Engineer: The target is Imm6, an immunity protein from Bacillales, possibly just one domain of it. The site spans helices and loops rich in acidic and aromatic residues.

Target sequence: MARSSKNKEELLLQSFDILKNNLENNSGKIQDIIVKIAKSNISLAIDMWRYVLTNGEAIIKRDGFHFTSGMLYSLERKIGSEEVIIILNENEDILEYVFGKSDSIYPSYIWDALRYGYIELAEKMYNLVKKNRYKEESLAQIVEEICDSFASEFDYIQDVDDDDDDSYEEEENQANEVASVLLKWVGNLKDKEAKARITVALIDYV

Starting nanobody: DVQLQASGGGSVQAGGSLRLSCVASQNPSNFMTTGWYRQVPGSQRERVALILYSRIFYAGSVEGRFTISRDNAKNSIYLQMNNLKPEDSAVYYCRARNRDKYWGQGTQVTVSS

The two are predicted to dock like this:
């Protein structure tokens, strides 16, 4: 039984070294190990995740939605959504797997990148999703979901009280920056009804 | 409901340091913004430092001297104030915001020459 965080990490690493030799039967436990290590040693957790993505691709394709989506969800709950965005921003191979090769598409992570100010990352995510053989209908749904999230988060800026709000310049600047990106993505959509609905949602930024 | 409890004010000589703390009733990352404001009697509150999601902004008058930070595990937001000047004397308030604004009670900072 582990008696310190260093001892717990060593036991988890030893378990990973054993279980990694049979990824297909141990994918759930391997995910648990990576998530537990991420709380105290993100670098090691990322190395383990990279190992699974590199050595388990055929097995992950069979169960890939479950592993990839479960990993992202579990990491988000363990270390927070912003830390997940930082990981994706700093590890392009993992980013490309999640958004370009995985059968999972997560518009909420594109929205998180936008709202946390990782604009270049959000553009990369969007372009990876767009390049996938994704149908135009599904791309429009993803863009609309992100735009609805934007409208819900930032629509209050139009109604704020000026008494204490020299500070709202930064909020307004960020909202305008994000809106500029979203309007560009909307303009490239072919689905006229989706464009119309999104235009209504974004009207204060058109 | 959201409650914020600010503390750490006091009296210091010019050039001194103080660290303000604000304990929230929930995780500060649940808010779009968290920050510190100050007010001198007879003036409007002014923003000193802001965390907007992950981005940090400072008033020009305190940039380089003050550092805002947060510890989500302790539900706390901090303002480290270094190289304090008499002009920094004010009541300091922490604020958290989504749609609604939530203010802490003030803590007095007095910097003497």
């Amino acid at each position: 039984m582990a008696r310190s965080s260093k001892n717990k990490e060593e036991l988890l690493l030893q378990s990973f070294d054993i279980l990694k030799n049979n990824l297909e039967n141990n994918s759930g436990k391997i995910q648990d190990i990576i998530v537990k290590i991420a709380k105290s040693n993100i670098s090691l957790a990322i190395d383990m995740w990279r190992y699974v993505l590199t050595n388990g691709e055929a097995i992950i394709k069979r169960d890939g939605f479950h592993f990839t989506s479960g990993m992202l969800y579990s990491l988000e709950r363990k270390i927070g959504s912003e830390e997940v965005i930082i990981i994706l921003n700093e590890n392009e191979d993992i980013l490309e797997y999640v958004f370009g090769k995985s059968d999972s598409i997560y518009p909420s992570y594109i929205w998180d990148a936008l709202r946390y100010g990782y604009i270049e990352l959000a553009e990369k995510m969007y372009n990876l999703v767009k390049k996938n053989r994704y149908k135009e209908e599904s791309l429009a749904q993803i863009v609309e979901e992100i735009c609805d999230s934007f409208a819900s988060e930032f629509d209050y800026i139009q109604d704020v009280d000026d008494d204490d709000d020299d500070s709202y310049e930064e909020e307004e600047n960020q909202a305008n920056e994000v809106a500029s990106v979203l309007l560009k993505w909307v303009g490239n959509l072919k689905d006229k009804e989706a464009k119309a609905r999104i235009t209504v949602a974004l009207i204060d930024y058109v | 409901d959201v409650q914020l409890q600010a503390s750490g004010g006091g009296s210091v000589q010019a050039g001194g340091s103080l660290r303000l703390s604000c304990v929230a009733s929930q995780n500060p990352s649940n808010f779009m913004t968290t920050g510190w404001y100050r007010q001198v009697p007879g003036s409007q509150r002014e923003r000193v430092a802001l965390i907007l999601y992950s981005r940090i902004f400072y008033a020009g008058s305190v940039e380089g001297r003050f550092t805002i930070s947060r510890d989500n595990a302790k539900n706390s937001i901090y303002l480290q104030m270094n190289n304090l000047k008499p002009e920094d004397s004010a009541v300091y308030y922490c604020r958290a915001r989504n749609r609604d604004k939530y203010w802490g009670q003030g803590t007095q900072v007095t910097v003497s020459s």

Analyst: Every structure and binding effect here is a model's prediction, with no experiment behind it. Numbering runs sequentially along each chain, without an antibody scheme.

Engineer: What does F57Y+N98T do to the nanobody?

Analyst: Phe57 in CDR2 rests against target Glu170, and Asn98 in CDR3 grazes target Tyr156. Predicted affinity decreases. No reliable pose emerges, so contacts cannot explain why.

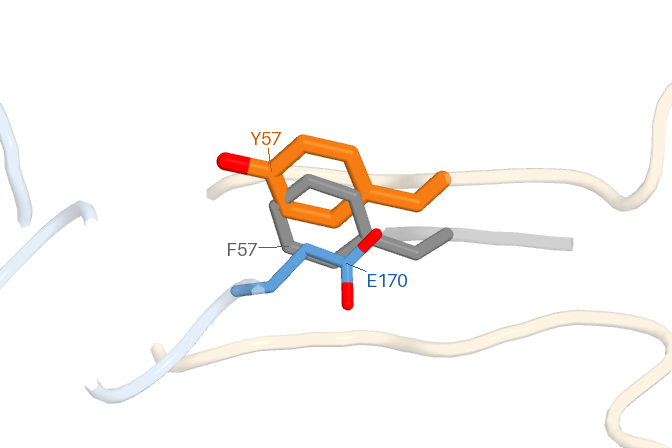
F57Y near target Glu170, with the old side chain gray, the new one orange and target residues blue. In every panel, a dashed line is a polar contact in that particular model; a bond that most other predictions lack is treated as absent in the text.

Engineer: And Y53V+R95Q?

Analyst: Tyr53 in CDR2 lies against target Arg115 and Tyr116 and hydrogen-bonds to Glu153; Arg95 in CDR3 forms a salt bridge with target Asp165. The modelled interaction gets stronger, making this the current lead. Val53 keeps the Arg115 and Tyr116 contacts, while Gln95 hydrogen-bonds to target Asp166. Smaller side chains may let their neighbours settle closer, since binder Thr33 gains a hydrogen bond to target Glu171.

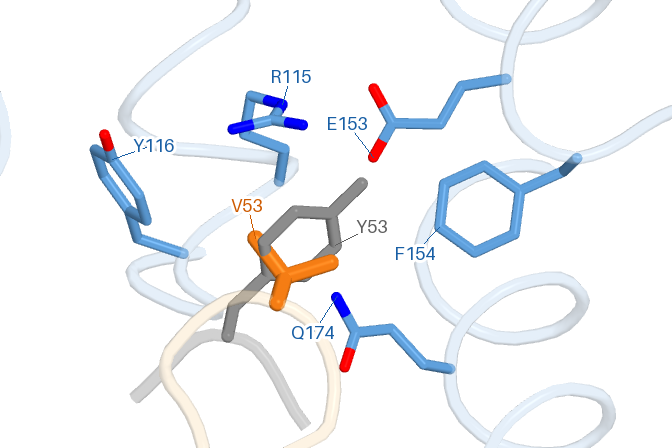
Y53V beside target Arg115, Tyr116 and Glu153.

Engineer: What about F57K+R99Q?

Analyst: Phe57 touches target Glu170; Arg99 in CDR3 meets target Tyr156 and Tyr168 and pairs with Asp159. Predicted affinity decreases sharply. The binder cannot be placed confidently, so a lost salt bridge is only a possible cause.

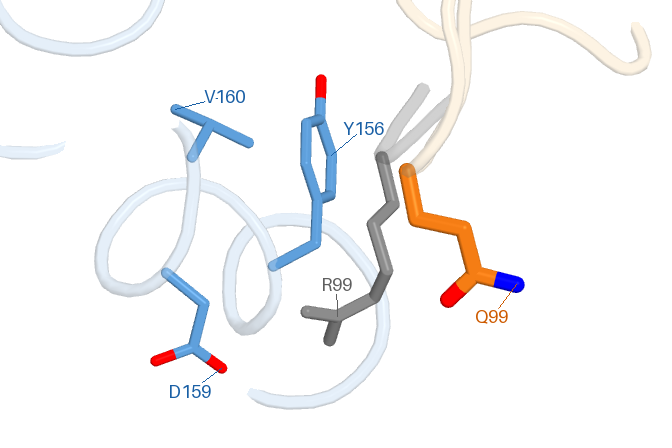
R99Q laid onto the earlier pose, near target Tyr156, Asp159 and Val160.

Engineer: How does L52V+S54K+D100N fare?

Analyst: In CDR2, Leu52 contacts target Glu170, Glu171 and Gln174, while Ser54 hydrogen-bonds to target Glu82 and touches Tyr116. Asp100 has no steady partner. The edits are predicted to stabilize the complex and are carried forward. Val52 retains both glutamates, Lys54 reaches target Gly117 and hydrogen-bonds to Tyr118, and Asn100 stays free. The more positive charge plausibly suits this acidic target, though no edit is isolated.

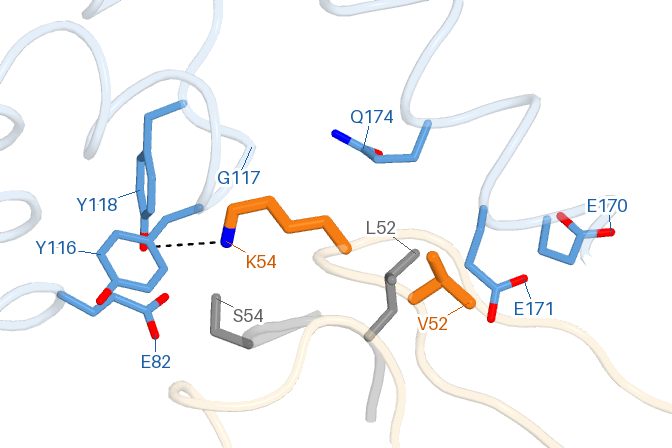
L52V+S54K with target Gly117, Tyr118, Glu170 and Glu171.

Engineer: What happens with S29V+R97H?

Analyst: Ser29 in CDR1 sits against target Tyr116; Arg97 in CDR3 lies on target Tyr168 and pairs with Glu171. This design is much less likely to bind, by the model, and has no dependable pose. Histidine, shorter and mostly neutral, probably cannot replace that salt bridge.

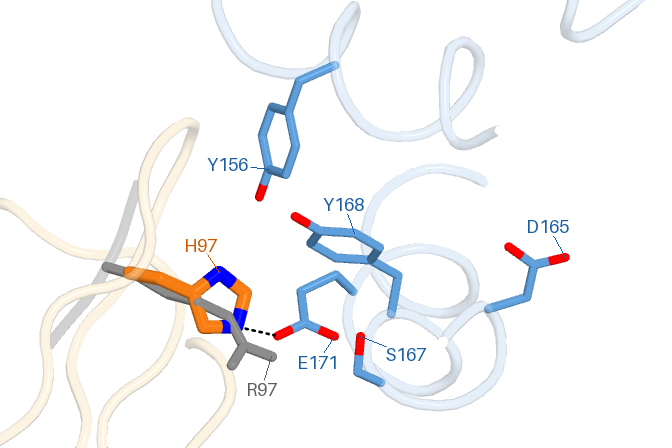
R97H near target Tyr168 and Glu171.

Engineer: And S29F+V53F?

Analyst: Both old residues touch target Tyr116, and Val53 also meets target Gln174. The modelled interaction gets much weaker. Phe29 finds no steady contact, Phe53 moves to target Arg115 and Phe154, and binder Lys54 and Arg55 lose hydrogen bonds. The rings may be too bulky for this fit.

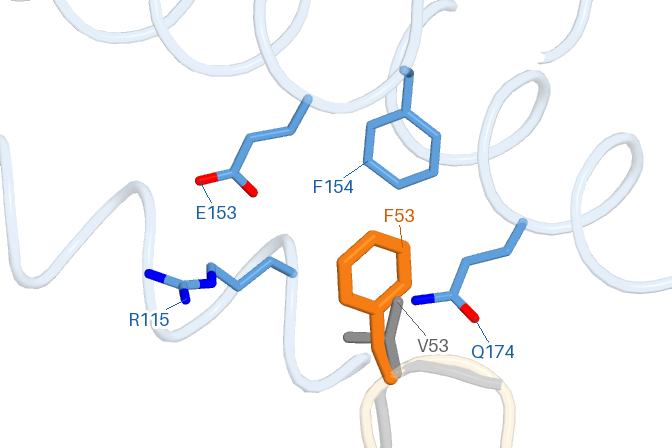
V53F near target Arg115 and Phe154, with the old binder laid onto the new pose.

Engineer: What does V52R+N98V do?

Analyst: Val52 nestles against target Glu170 and Glu171; Asn98 brushes target Tyr156. Predicted affinity decreases steeply, with no trustworthy pose. Despite the nearby acids, arginine may lack room here.

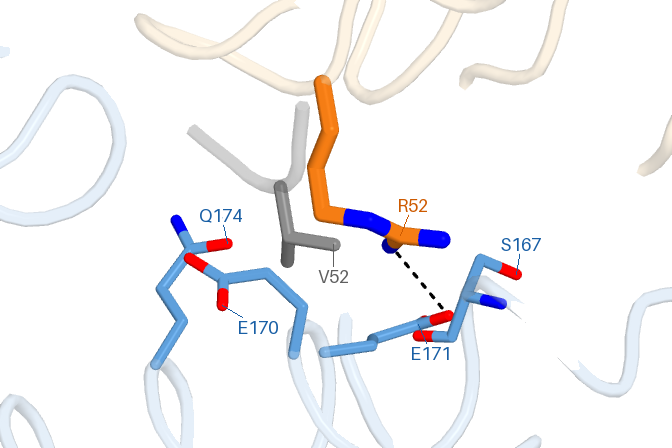
V52R beside target Glu170 and Glu171.

Engineer: How about M32R+V53Y?

Analyst: Met32 in CDR1 lies among target Glu153, Phe154, Tyr156 and Glu171; Val53 touches target Tyr116 and Gln174. The pair is predicted to destabilize the complex greatly. The pose is uncertain, but methionine may suit those aromatic rings better than a charged group does.

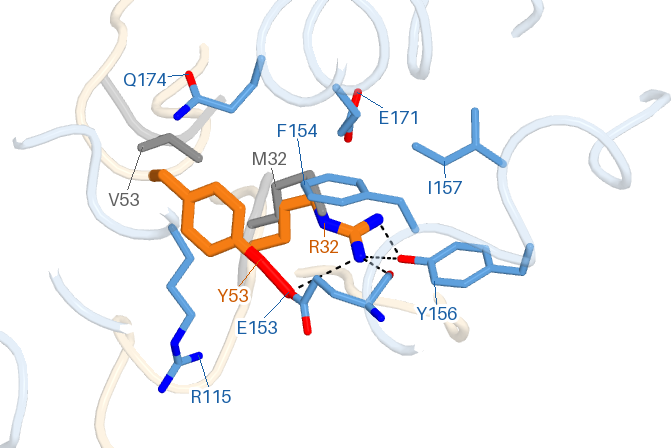
M32R+V53Y with target Glu153, Phe154, Tyr156 and Gln174.

Engineer: And N27V+N98R?

Analyst: Asn27 in CDR1 has no stable contact, and Asn98 skims target Tyr156. By the model, binding becomes far less likely. Val27 stays free, and Arg98 makes a backbone hydrogen bond to Tyr156. Binder Lys54 and Arg55 lose their bonds to target Tyr118 and Asn173, suggesting that a local gain comes at CDR2's expense.

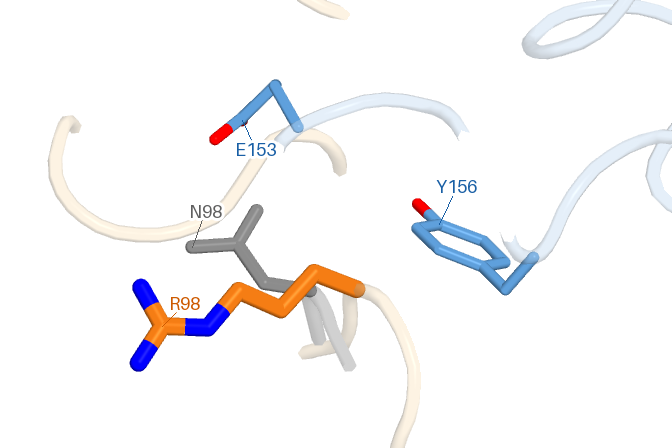
N98R near target Glu153 and Tyr156.

Engineer: What comes of M32R+R99S?

Analyst: Met32 occupies the patch around target Phe154 and Tyr156; Arg99 now bonds to the backbone of target Ser152 and pairs with Asp155. There is a large decrease in predicted affinity. Arg32 gains a salt bridge to target Glu153 but leaves Tyr156, which Ser99 merely touches. The new bridge apparently cannot offset the bonds lost at binder positions 99, 54 and 55.

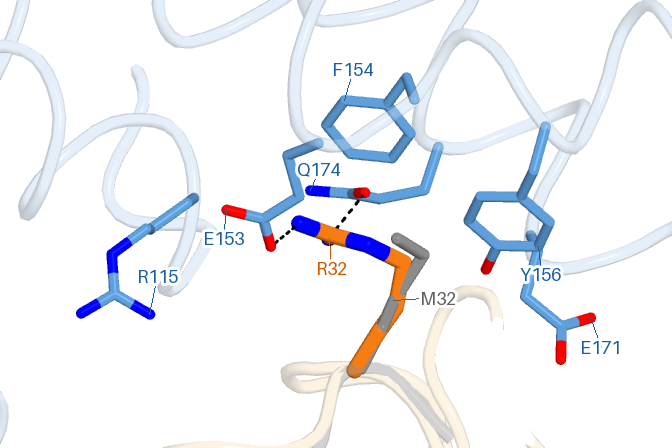
M32R among target Glu153, Phe154 and Tyr156.

Engineer: What about V53Y+N98S?

Analyst: Val53 contacts target Tyr116 and Gln174; Asn98 just reaches target Tyr156. The modelled interaction gets weaker. Tyr53 hydrogen-bonds to target Glu153 and the Ser98 backbone to Tyr156, but binder Lys54 loses its bond to target Tyr118. Bulk at 53 may displace that neighbour.

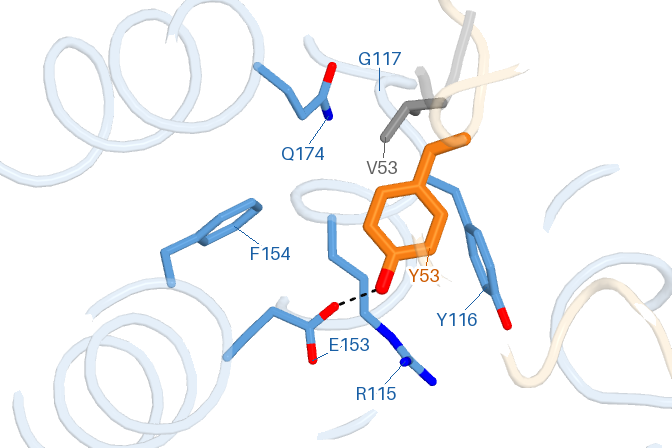
V53Y beside target Arg115, Tyr116 and Glu153.

Engineer: And V53R+R55F+F57V?

Analyst: On the target, Val53 meets Tyr116 and Gln174, and Phe57 grazes Glu170. Arg55 hydrogen-bonds to target Asn173 and Gln174 and pairs with Glu177. Predicted affinity decreases. Arg53 spreads to target Leu114 and Phe154, and Val57 rests on Glu170, but Phe55 only touches Gln174. Losing Arg55's polar network probably outweighs the gains.

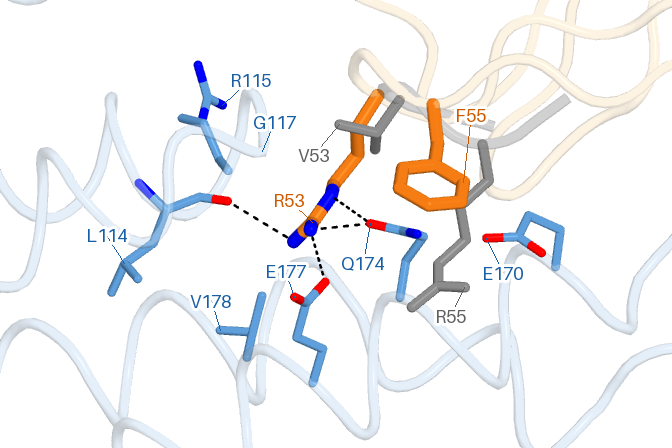
V53R+R55F with target Leu114, Gln174 and Glu177.

Engineer: What does L50N+F57S do?

Analyst: Leu50 in CDR2 has no steady partner, and Phe57 only brushes target Glu170. Predicted affinity increases, and this design becomes the current lead. Asn50 and Ser57 leave the contacts essentially unchanged, so these do not explain the gain. Small polar groups may simply be more comfortable beside a charged surface.

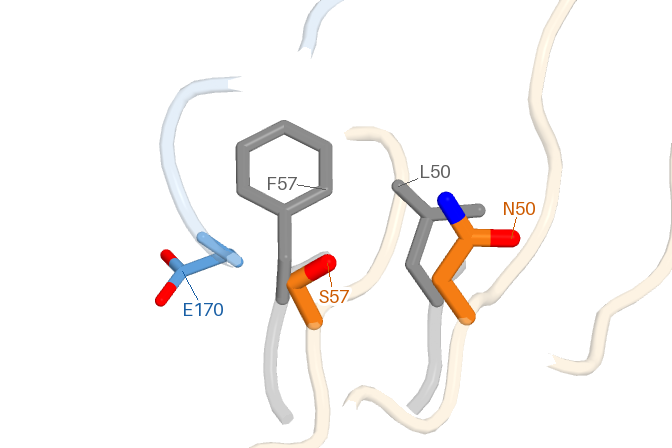
L50N+F57S near target Glu170.

Engineer: How does N27S+R97T fare?

Analyst: Asn27 is unengaged, whereas Arg97 now pairs with target Asp166 and Glu171, bonds to the Ser167 backbone and lies on Tyr168. The edits are predicted to destabilize the complex severely. Ser27 remains free; Thr97 touches Tyr168 and Glu171 without salt bridges. As with histidine, the likely cost is lost reach and charge.

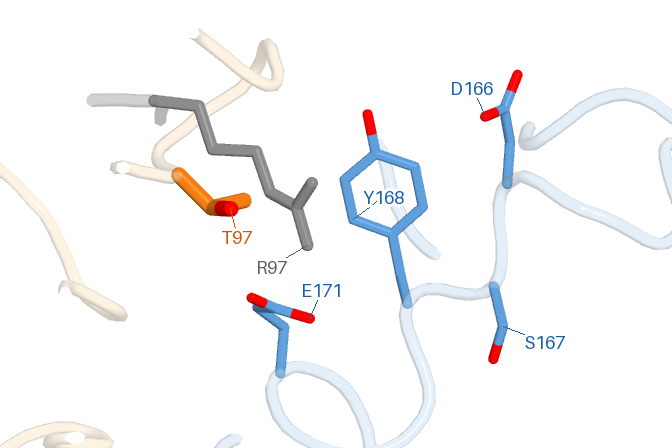
R97T among target Asp166, Ser167, Tyr168 and Glu171.

Engineer: And S29R+K101R?

Analyst: Ser29 sits against target Glu82 and Tyr116; Lys101 in CDR3 bridges target Asp164 and Asp166. The design is less likely to bind, by the model. Arg29 adds a salt bridge to Glu82, while Arg101 keeps both bridges and hydrogen-bonds to target Tyr168. These contacts do not account for the decline.

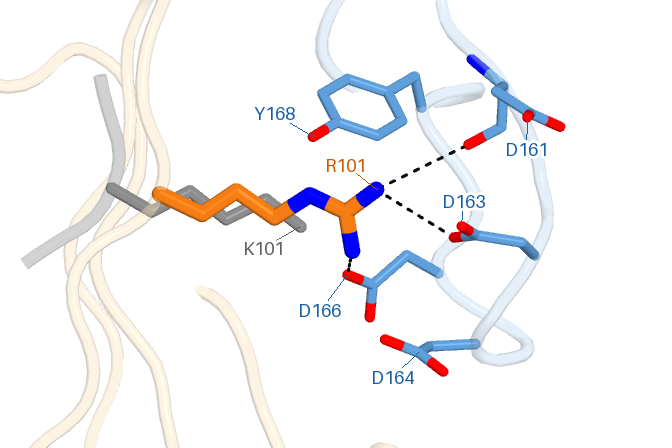
K101R near target Asp164, Asp166 and Tyr168.

Engineer: What happens with M32R+V53Y+N98D?

Analyst: Met32 contacts target Phe154, Tyr156, Ile157 and Glu171, Val53 meets target Tyr116 and Gln174, and Asn98 skims Tyr156. The modelled interaction gets far weaker. Arg32 and Tyr53 both bond to target Glu153, Asp98 stays peripheral, and the Ile157 contact disappears. Charge in a partly hydrophobic patch may be costly, as may an added acid near this target.

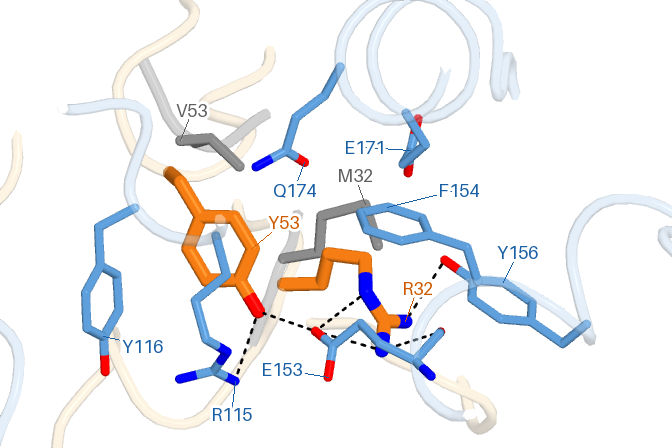
M32R+V53Y with target Tyr116, Glu153, Phe154 and Tyr156.

Engineer: How about S29T+V52I?

Analyst: Ser29 touches target Glu82 and Tyr116, and Val52 touches target Glu170 and Glu171. Predicted affinity decreases greatly. The pose shifts: Thr29 loses steady contact, and Ile52 trades Glu171 for target Gln174. Even one extra carbon may be too much at one or both positions.

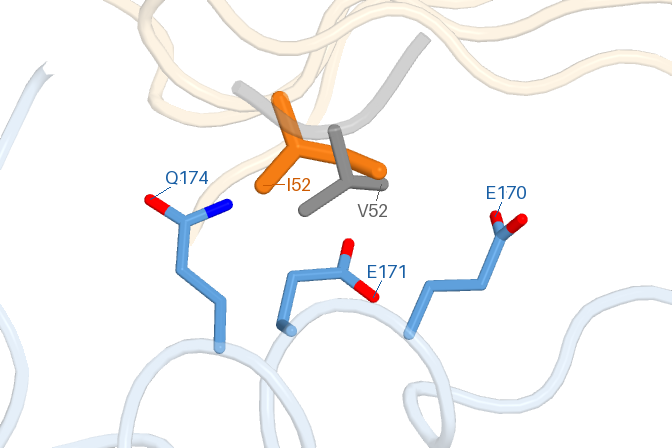
V52I beside target Glu170, Glu171 and Gln174.

Engineer: And S29V+R55L?

Analyst: Ser29 rests on target Glu82 and Tyr116; Arg55 engages target Asn173, Gln174 and Glu177. By the model, binding is much less likely. No convincing pose results, but leucine cannot form arginine's side-chain bonds, and valine may crowd position 29.

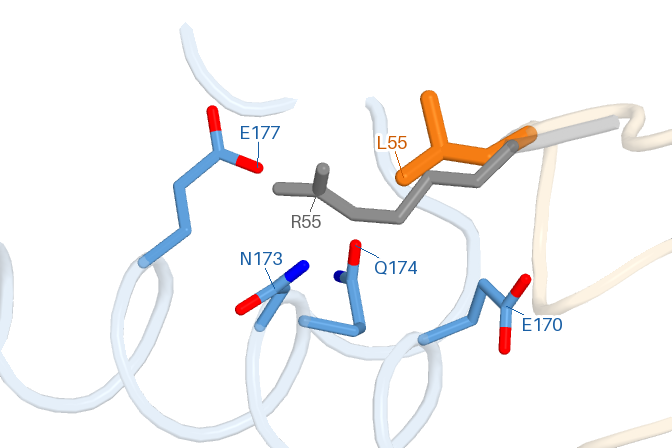
R55L near target Asn173, Gln174 and Glu177.

Engineer: Which design is best overall?

Analyst: The one carrying L50N+L52V+Y53V+S54K+F57S+R95Q+D100N. Its predicted affinity is far above the starting design's, and its interface is modelled with confidence.

Final sequence: DVQLQASGGGSVQAGGSLRLSCVASQNPSNFMTTGWYRQVPGSQRERVANIVVKRISYAGSVEGRFTISRDNAKNSIYLQMNNLKPEDSAVYYCQARNRNKYWGQGTQVTVSS

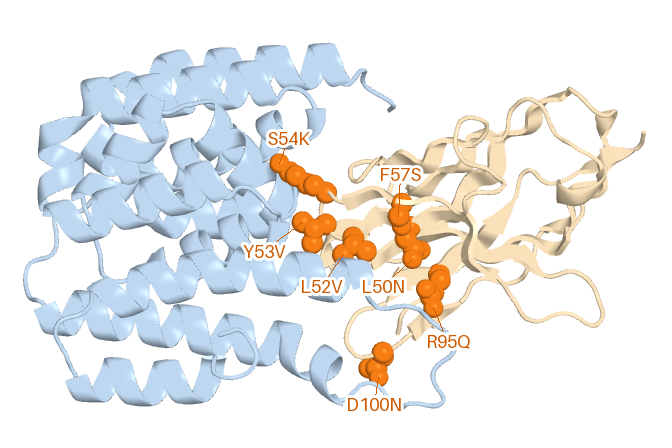
The final complex, target pale blue and binder pale orange, with side chains that differ from the start as orange spheres.

Engineer: What does this target want from a binder?

Analyst: The predictions favor long, positive side chains at particular places: Arg55 by target Glu177, Arg97 between target Asp166 and Glu171, Arg99 at the backbone of target Ser152, and Lys101 by target Asp164 and Asp166. Lys54 lies against target Tyr118, Gln95 bonds to target Asp166, and framework Arg70 pairs with target Glu82.

They also favor hydrophobic Met32 against target Phe154, Tyr156 and Ile157, a small serine at binder position 29, compact valines at 52 and 53, and small polar residues at 50 and 57.

They argue against enlarging positions 29, 52 or 53, putting arginine at 32, or removing Arg55, Arg97 or Arg99. Every design replacing Asn98 also falls behind, despite its light contact. Because the edits come in groups, each preference is an inference, and an extra salt bridge alone does not ensure higher predicted affinity.